Mutations in a minibinder against a putative pre-16S rRNA nuclease

An aspartate near the end of a helix marks the binding site on the target, a putative pre-16S rRNA nuclease from Desulfurobacterium. Other charged residues flank it, and nonpolar patches lie nearby. Every structure and outcome here reflects a computed view of the interface, and none comes from an experiment.

Target sequence: MKQKQEKIPEIKRYLALDVGFKKIGVAISLSGIVAKPEKIIFRRTNAETFKEIEELIRKFGITTIVVGLPLSFTGEKTKMAEKIERFTGKLQDYLTNSGLNVEFLFHDESLSSVTAENLETLKERKEKDDVAAAVILQEYLDSVKD

Starting binder, 67 residues: MLSFEEKYRRLRYMRFRIYYLADSGEIDEARELADELREMIKDDPYLRKKFQRPDKLVKYYEKRRAQ

Backbone model:
């Protein structure tokens, strides 16, 4: 029966989000091997932002969303991590109500010193936010390939 | 002198860039960066295991180019 009409292998197609205060970096991996920067979303209302993400999910057939989560040195949630979790929860509700069933994963960034330095340089990294998302995604992809 | 955190962050970025370069056809540049990464981690068994895949990926692209 496996060779009936079509046999589409189950392939995970990834979208990664680096959620910032004013901007969201987006990276994509359609191969599950190499992550590539895709775009920077400039945040407005949640509704407008969620629709941009929905459009990317539909355009690329995304099955899995990886969200970076900055934890403190002790593993405790930062205020920014709490905001990212709330954003992700609302995004997940929006996508479900739009008929999309995508998997959500958090990637822990606790070993990164990025929180302190990023706060000082966040406003100057707008063209690099999608690269940050790609770094997050590439790290996740390598971790599952071992 | 880089802290472990700073070194780790730099290695994460280098790994991304190696893959990006190799996949875009810039294989020689990817090899140069992979060699630099290998030198940065050569004395740390944890980092060597964590960052072992970039060299393997570049070798794959180098082999395909030679065929």

The aspartate is target Asp142. The binder's first helix runs alongside it, with Arg12 and Arg15 pairing with target Glu139, Arg15 and Tyr19 reaching Asp142, and Phe16 resting on target Pro37, Val131, Ala134 and Val135. Each mutant is compared with the parent sequence, the best design so far. Mutated positions always belong to the binder.

If Glu6 to Gln is introduced, predicted binding stays about the same. Glu6, in the first helix, lies near the like charge of target Glu117, whereas neutral Gln6 only grazes target Leu122. Any repulsion relieved seems unimportant, and the parent sequence stands.

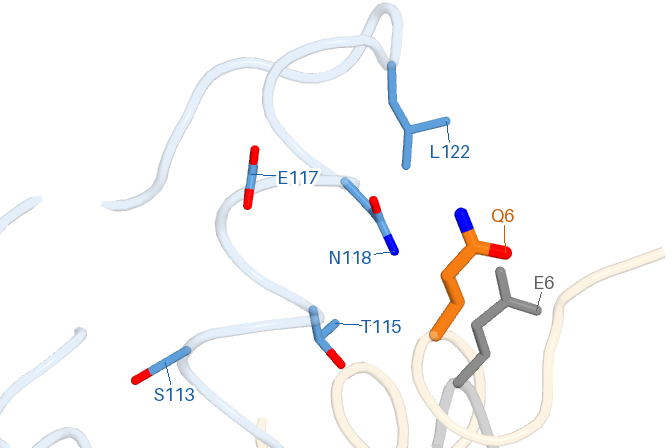
Glu6 to Gln near target Glu117 and Leu122, with the old side chain gray, the new one orange and target residues blue. In every panel, a dashed line is a polar contact in that particular model; a bond that most other predictions lack is treated as absent in the text.

Introduced together, Glu5 to Lys and Tyr19 to Ala are a large setback for predicted binding. Glu5 lies against target Phe73 and Leu111 through Ser113, hydrogen bonding to the Ser113 backbone, while Lys5 has no lasting contact. Tyr19 covers target Val34, Gln138 and Asp142 and hydrogen bonds to Asp142, but the short alanine reaches only Gln138. Either loss could be responsible.

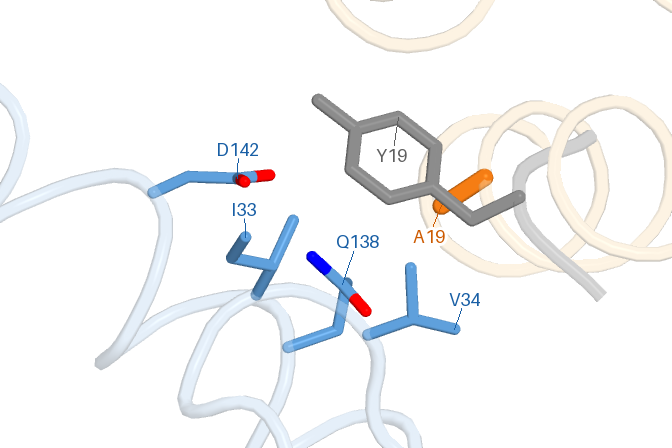
Tyr19 to Ala, with target Ile33, Val34, Gln138 and Asp142.

Judged against the parent sequence, Leu57 to Phe with Arg65 to Ala confers improved predicted binding. In the third helix, Leu57 only brushes target Ile33, whereas the larger ring settles on both Ile33 and Val34. Position 65 has no steady contact in either form, so better cover of this nonpolar loop is the likelier cause, though it is not isolated. Both mutations enter the parent sequence.

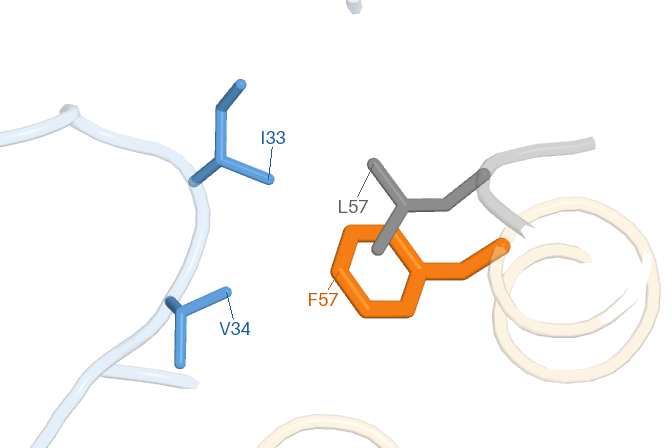
Leu57 to Phe, with target Ile33 and Val34.

Arg53 to Tyr, also in the third helix, favors binding in the prediction. Arg53 in the parent sequence rests against target Asp142. Tyrosine keeps that contact, adds target Lys145 and hydrogen bonds to Asp146, and swapping a positive charge for a polar ring plausibly suits a spot beside a lysine. The binder also shifts, bringing Arg15 onto target Gln138 and Tyr19 into a hydrogen bond with Lys145, while Tyr13 leaves target Leu119 and Phe16 leaves Gln138. This mutant becomes the parent sequence.

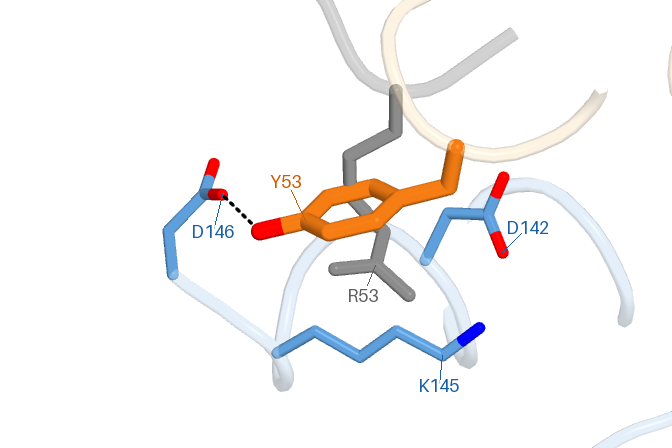
Arg53 to Tyr, with target Asp142, Lys145 and Asp146.

If Arg9 to Tyr and Val58 to Ala are introduced, binding is predicted to weaken sharply. Arg9, in the first helix, now only skims target Leu122 and Arg125, and neither Tyr9 nor either residue at 58 holds a contact. The binder moves, however, taking Arg15 off target Gln138 and Glu139 and breaking the bond from Tyr19 to target Lys145. New hydrogen bonds from Lys56 to the target backbone apparently do not compensate.

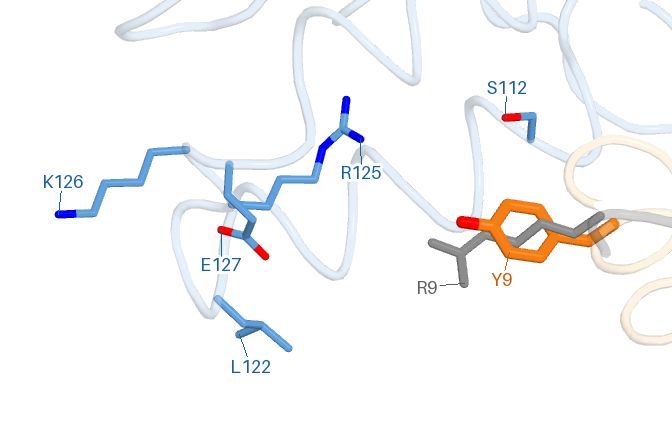
Arg9 to Tyr, with target Leu122, Arg125 and Glu127.

Introduced alone, Tyr19 to His is a major setback for modelled binding. Histidine touches and hydrogen bonds to target Gln138 but gives up Val34, Asp142 and Lys145. The pose shifts, and Phe57 also loses Val34. The shorter ring seems unable to span the nonpolar loop and the charged helix as tyrosine does.

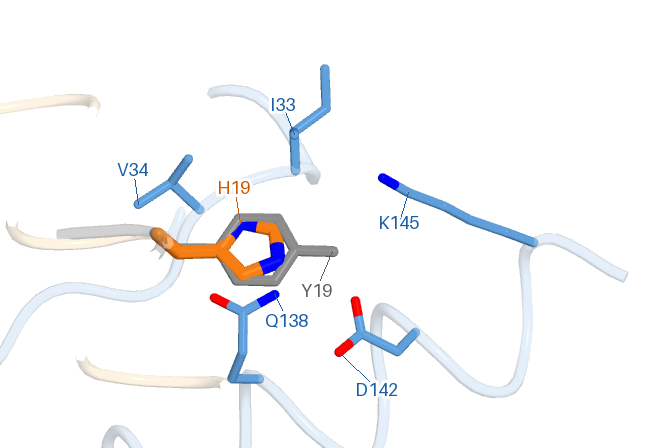
Tyr19 to His, with target Val34, Gln138, Asp142 and Lys145.

Judged against the parent sequence, Tyr8 to Met confers little change in predicted binding. Tyr8, in the first helix, contacts target Leu111 and hydrogen bonds to Glu139, and methionine does neither. Binder Arg12 picks up Leu111 and binder Lys50 forms a salt bridge with Glu139, which may offset the loss. Tyr8 is retained.

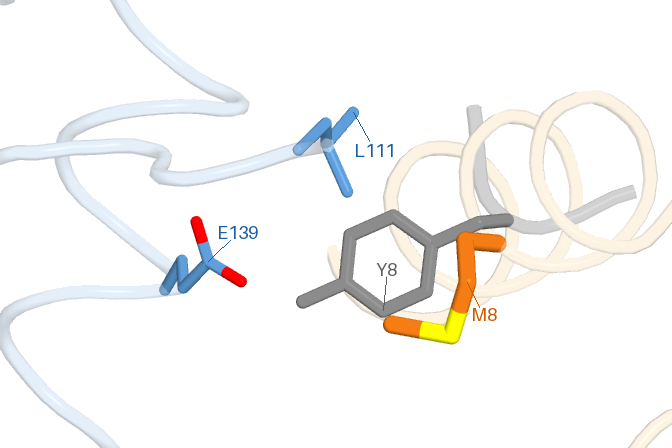
Tyr8 to Met, with target Leu111 and Glu139.

Tyr19 to Lys strongly disfavors predicted binding, and the mutant cannot be placed on the target with confidence. Lysine could in principle pair with target Asp142, but it lacks the flat ring that covers Val34 and would bring a positive charge near target Lys145. Without a reliable structure, these reasons remain conjecture.

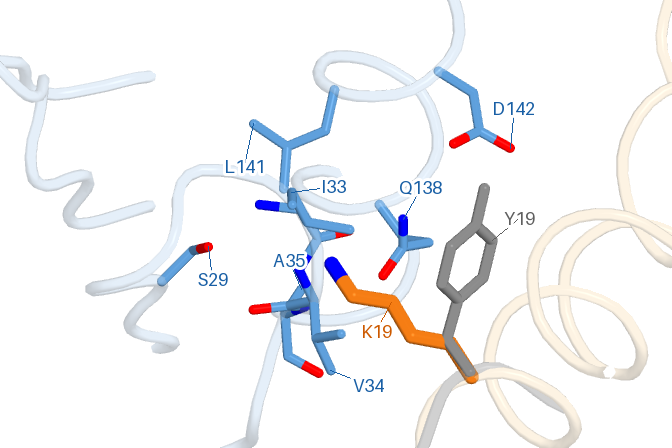
Tyr19 to Lys, laid onto the parent's pose, with target Val34, Gln138 and Asp142.

If Arg9 to Tyr is combined with Leu21 to Arg, binding is expected to weaken greatly, and no dependable pose emerges. Leu21, in the first helix, has no steady target contact, and Arg9 has only slight ones. A charge replacing leucine might disturb the binder's own packing, but the two effects cannot be separated.

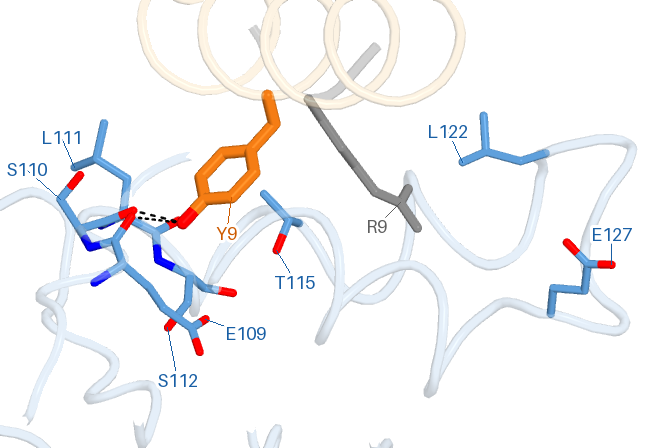
Arg9 to Tyr, with target Leu111, Thr115 and Leu122.

Introduced into the parent sequence, Arg9 to Lys is a roughly neutral change for predicted binding. Lysine trades glancing contacts with target Leu122 and Arg125 for contact with Leu111. Either long, flexible, positive side chain appears acceptable here, and Arg9 stays.

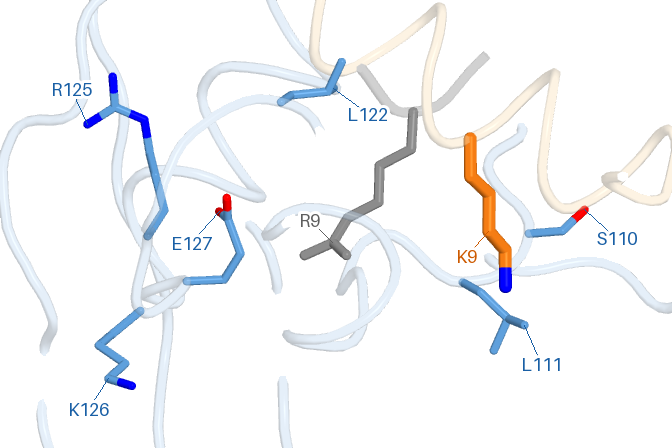
Arg9 to Lys, with target Leu111, Leu122 and Arg125.

Judged against the parent sequence, Arg9 to Tyr with Arg10 to Lys confers greatly diminished binding in the model. Tyr9 meets target Ser110 and hydrogen bonds to its backbone, but the binder shifts and Arg15 loses target Gln138. Position 10 makes no steady contact before or after. Because this partner mutation is conservative and every Tyr9 mutant fares badly, the rigid ring is the probable cause, although it is never tested alone.

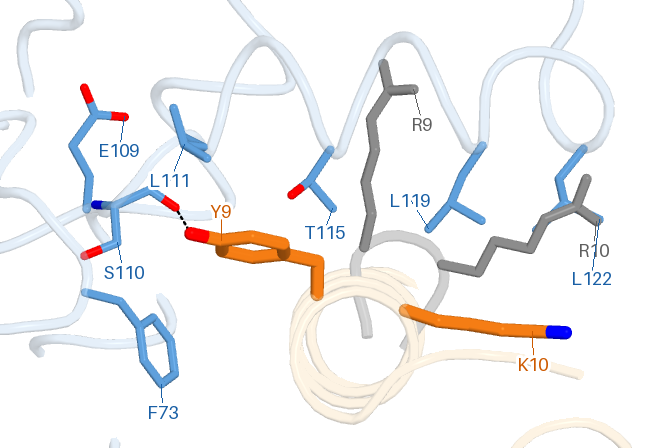
Arg9 to Tyr and Arg10 to Lys, with target Ser110, Leu111 and Leu122.

The pairing of Ser3 to Asn with Tyr53 to His disfavors predicted binding. Position 3, in the opening loop, stays clear of the target. His53 keeps the contacts with target Asp142 and Lys145 and the hydrogen bond to Asp146, while Arg15 loses target Gln138. The smaller ring may fit less well, but the contacts do not fully explain the decline.

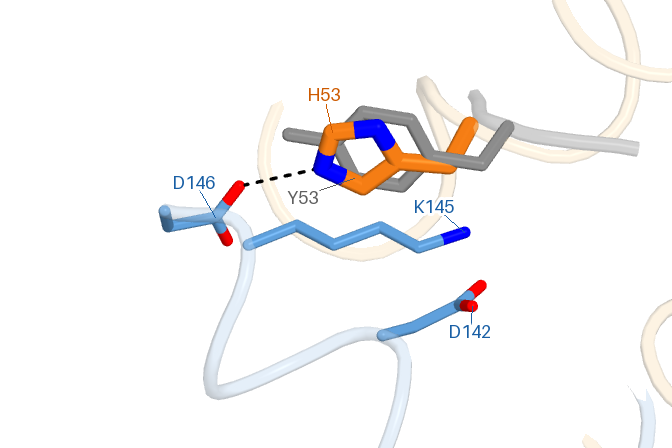
Tyr53 to His, with target Asp142, Lys145 and Asp146.

If Tyr19 to Asn and Phe57 to Tyr are introduced, predicted binding falls steeply, leaving no trustworthy pose. Both original rings lie on target Val34. Asparagine is probably too short to replace Tyr19, and a hydroxyl at 57 may suit the nonpolar loop poorly. The other substitutions at 19 suggest that this position alone could account for the fall.

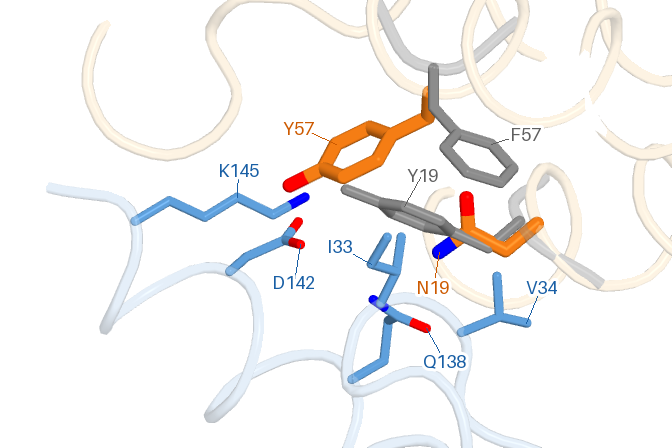
Tyr19 to Asn and Phe57 to Tyr, laid onto the parent's pose, with target Ile33, Val34 and Asp142.

Introduced on its own, Tyr53 to Trp is a severe setback for computed binding. Tryptophan still lies against target Asp142 and Lys145 but makes no hydrogen bond to Asp146. A larger ring apparently cannot make up for a well-placed hydroxyl.

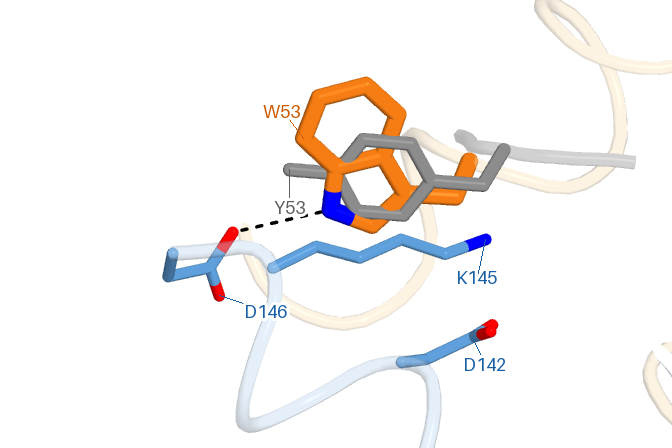
Tyr53 to Trp, with target Asp142, Lys145 and Asp146.

Judged against the parent sequence, Asp35 to Glu with Tyr53 to Phe confers much weaker predicted binding, with no convincing placement on the target. Asp35, in the second helix, has no steady target contact, whereas phenylalanine removes the hydroxyl that bonds to target Asp146. That loss is the likelier cause, though the mutant does not isolate it.

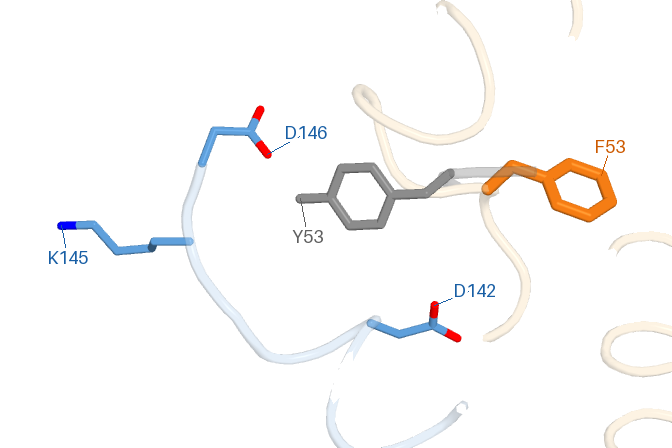
Tyr53 to Phe, with target Asp142, Lys145 and Asp146.

Arg9 to Lys together with Phe16 to Val, both in the first helix, disfavors binding in the model. Lys9 only brushes target Thr115 and Ala116. Valine keeps target Ala134 and Val135 and adds Gln138, but it loses Pro37 and Val131, and binder Tyr20 also leaves Pro37. Since Lys9 alone is neutral, poorer filling of this nonpolar patch is the probable cause.

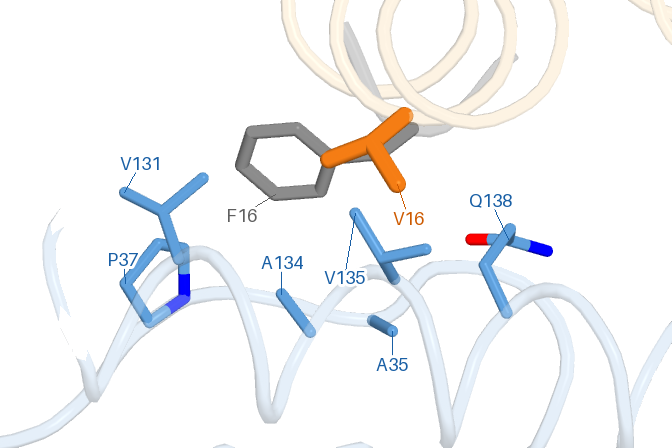
Phe16 to Val, with target Pro37, Val131, Ala134, Val135 and Gln138.

The best design overall carries Arg53 to Tyr, Leu57 to Phe and Arg65 to Ala. Its interface is modelled with confidence, and it is predicted to bind better than the starting binder.

Final sequence: MLSFEEKYRRLRYMRFRIYYLADSGEIDEARELADELREMIKDDPYLRKKFQYPDKFVKYYEKRAAQ

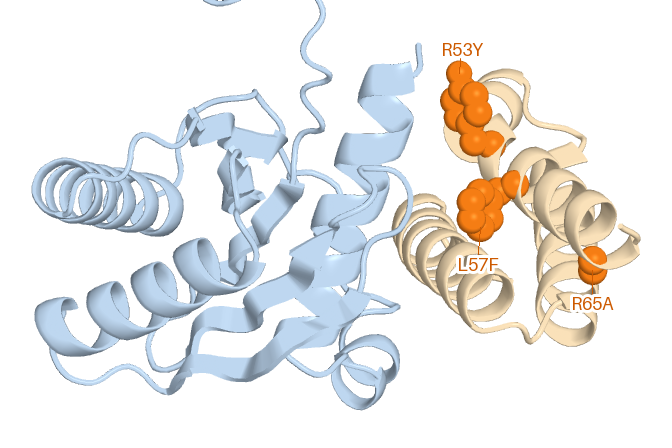
The final complex, with the target pale blue, the binder pale orange and the side chains that differ from the start as orange spheres.

The predictions favor rings with hydroxyls around target Asp142: Tyr19 bridging Val34, Asp142 and Lys145, and Tyr53 reaching Asp146. The nonpolar patches appear to prefer large hydrophobic rings, with Phe16 between target Pro37 and the helix carrying Val131 and Val135, and Phe57 on Ile33 and Val34. Salt bridges from Arg12 and Arg15 to target Glu139, Arg15 to Asp142, and Asp23 to target Lys36 complete the modelled interface, although no mutant tests them.

Binder positions 6 and 8 tolerate the substitutions tried, and position 9 accepts arginine or lysine. The predictions argue against replacing Tyr19, exchanging Tyr53 for another ring, shrinking Phe16 or placing tyrosine at position 9.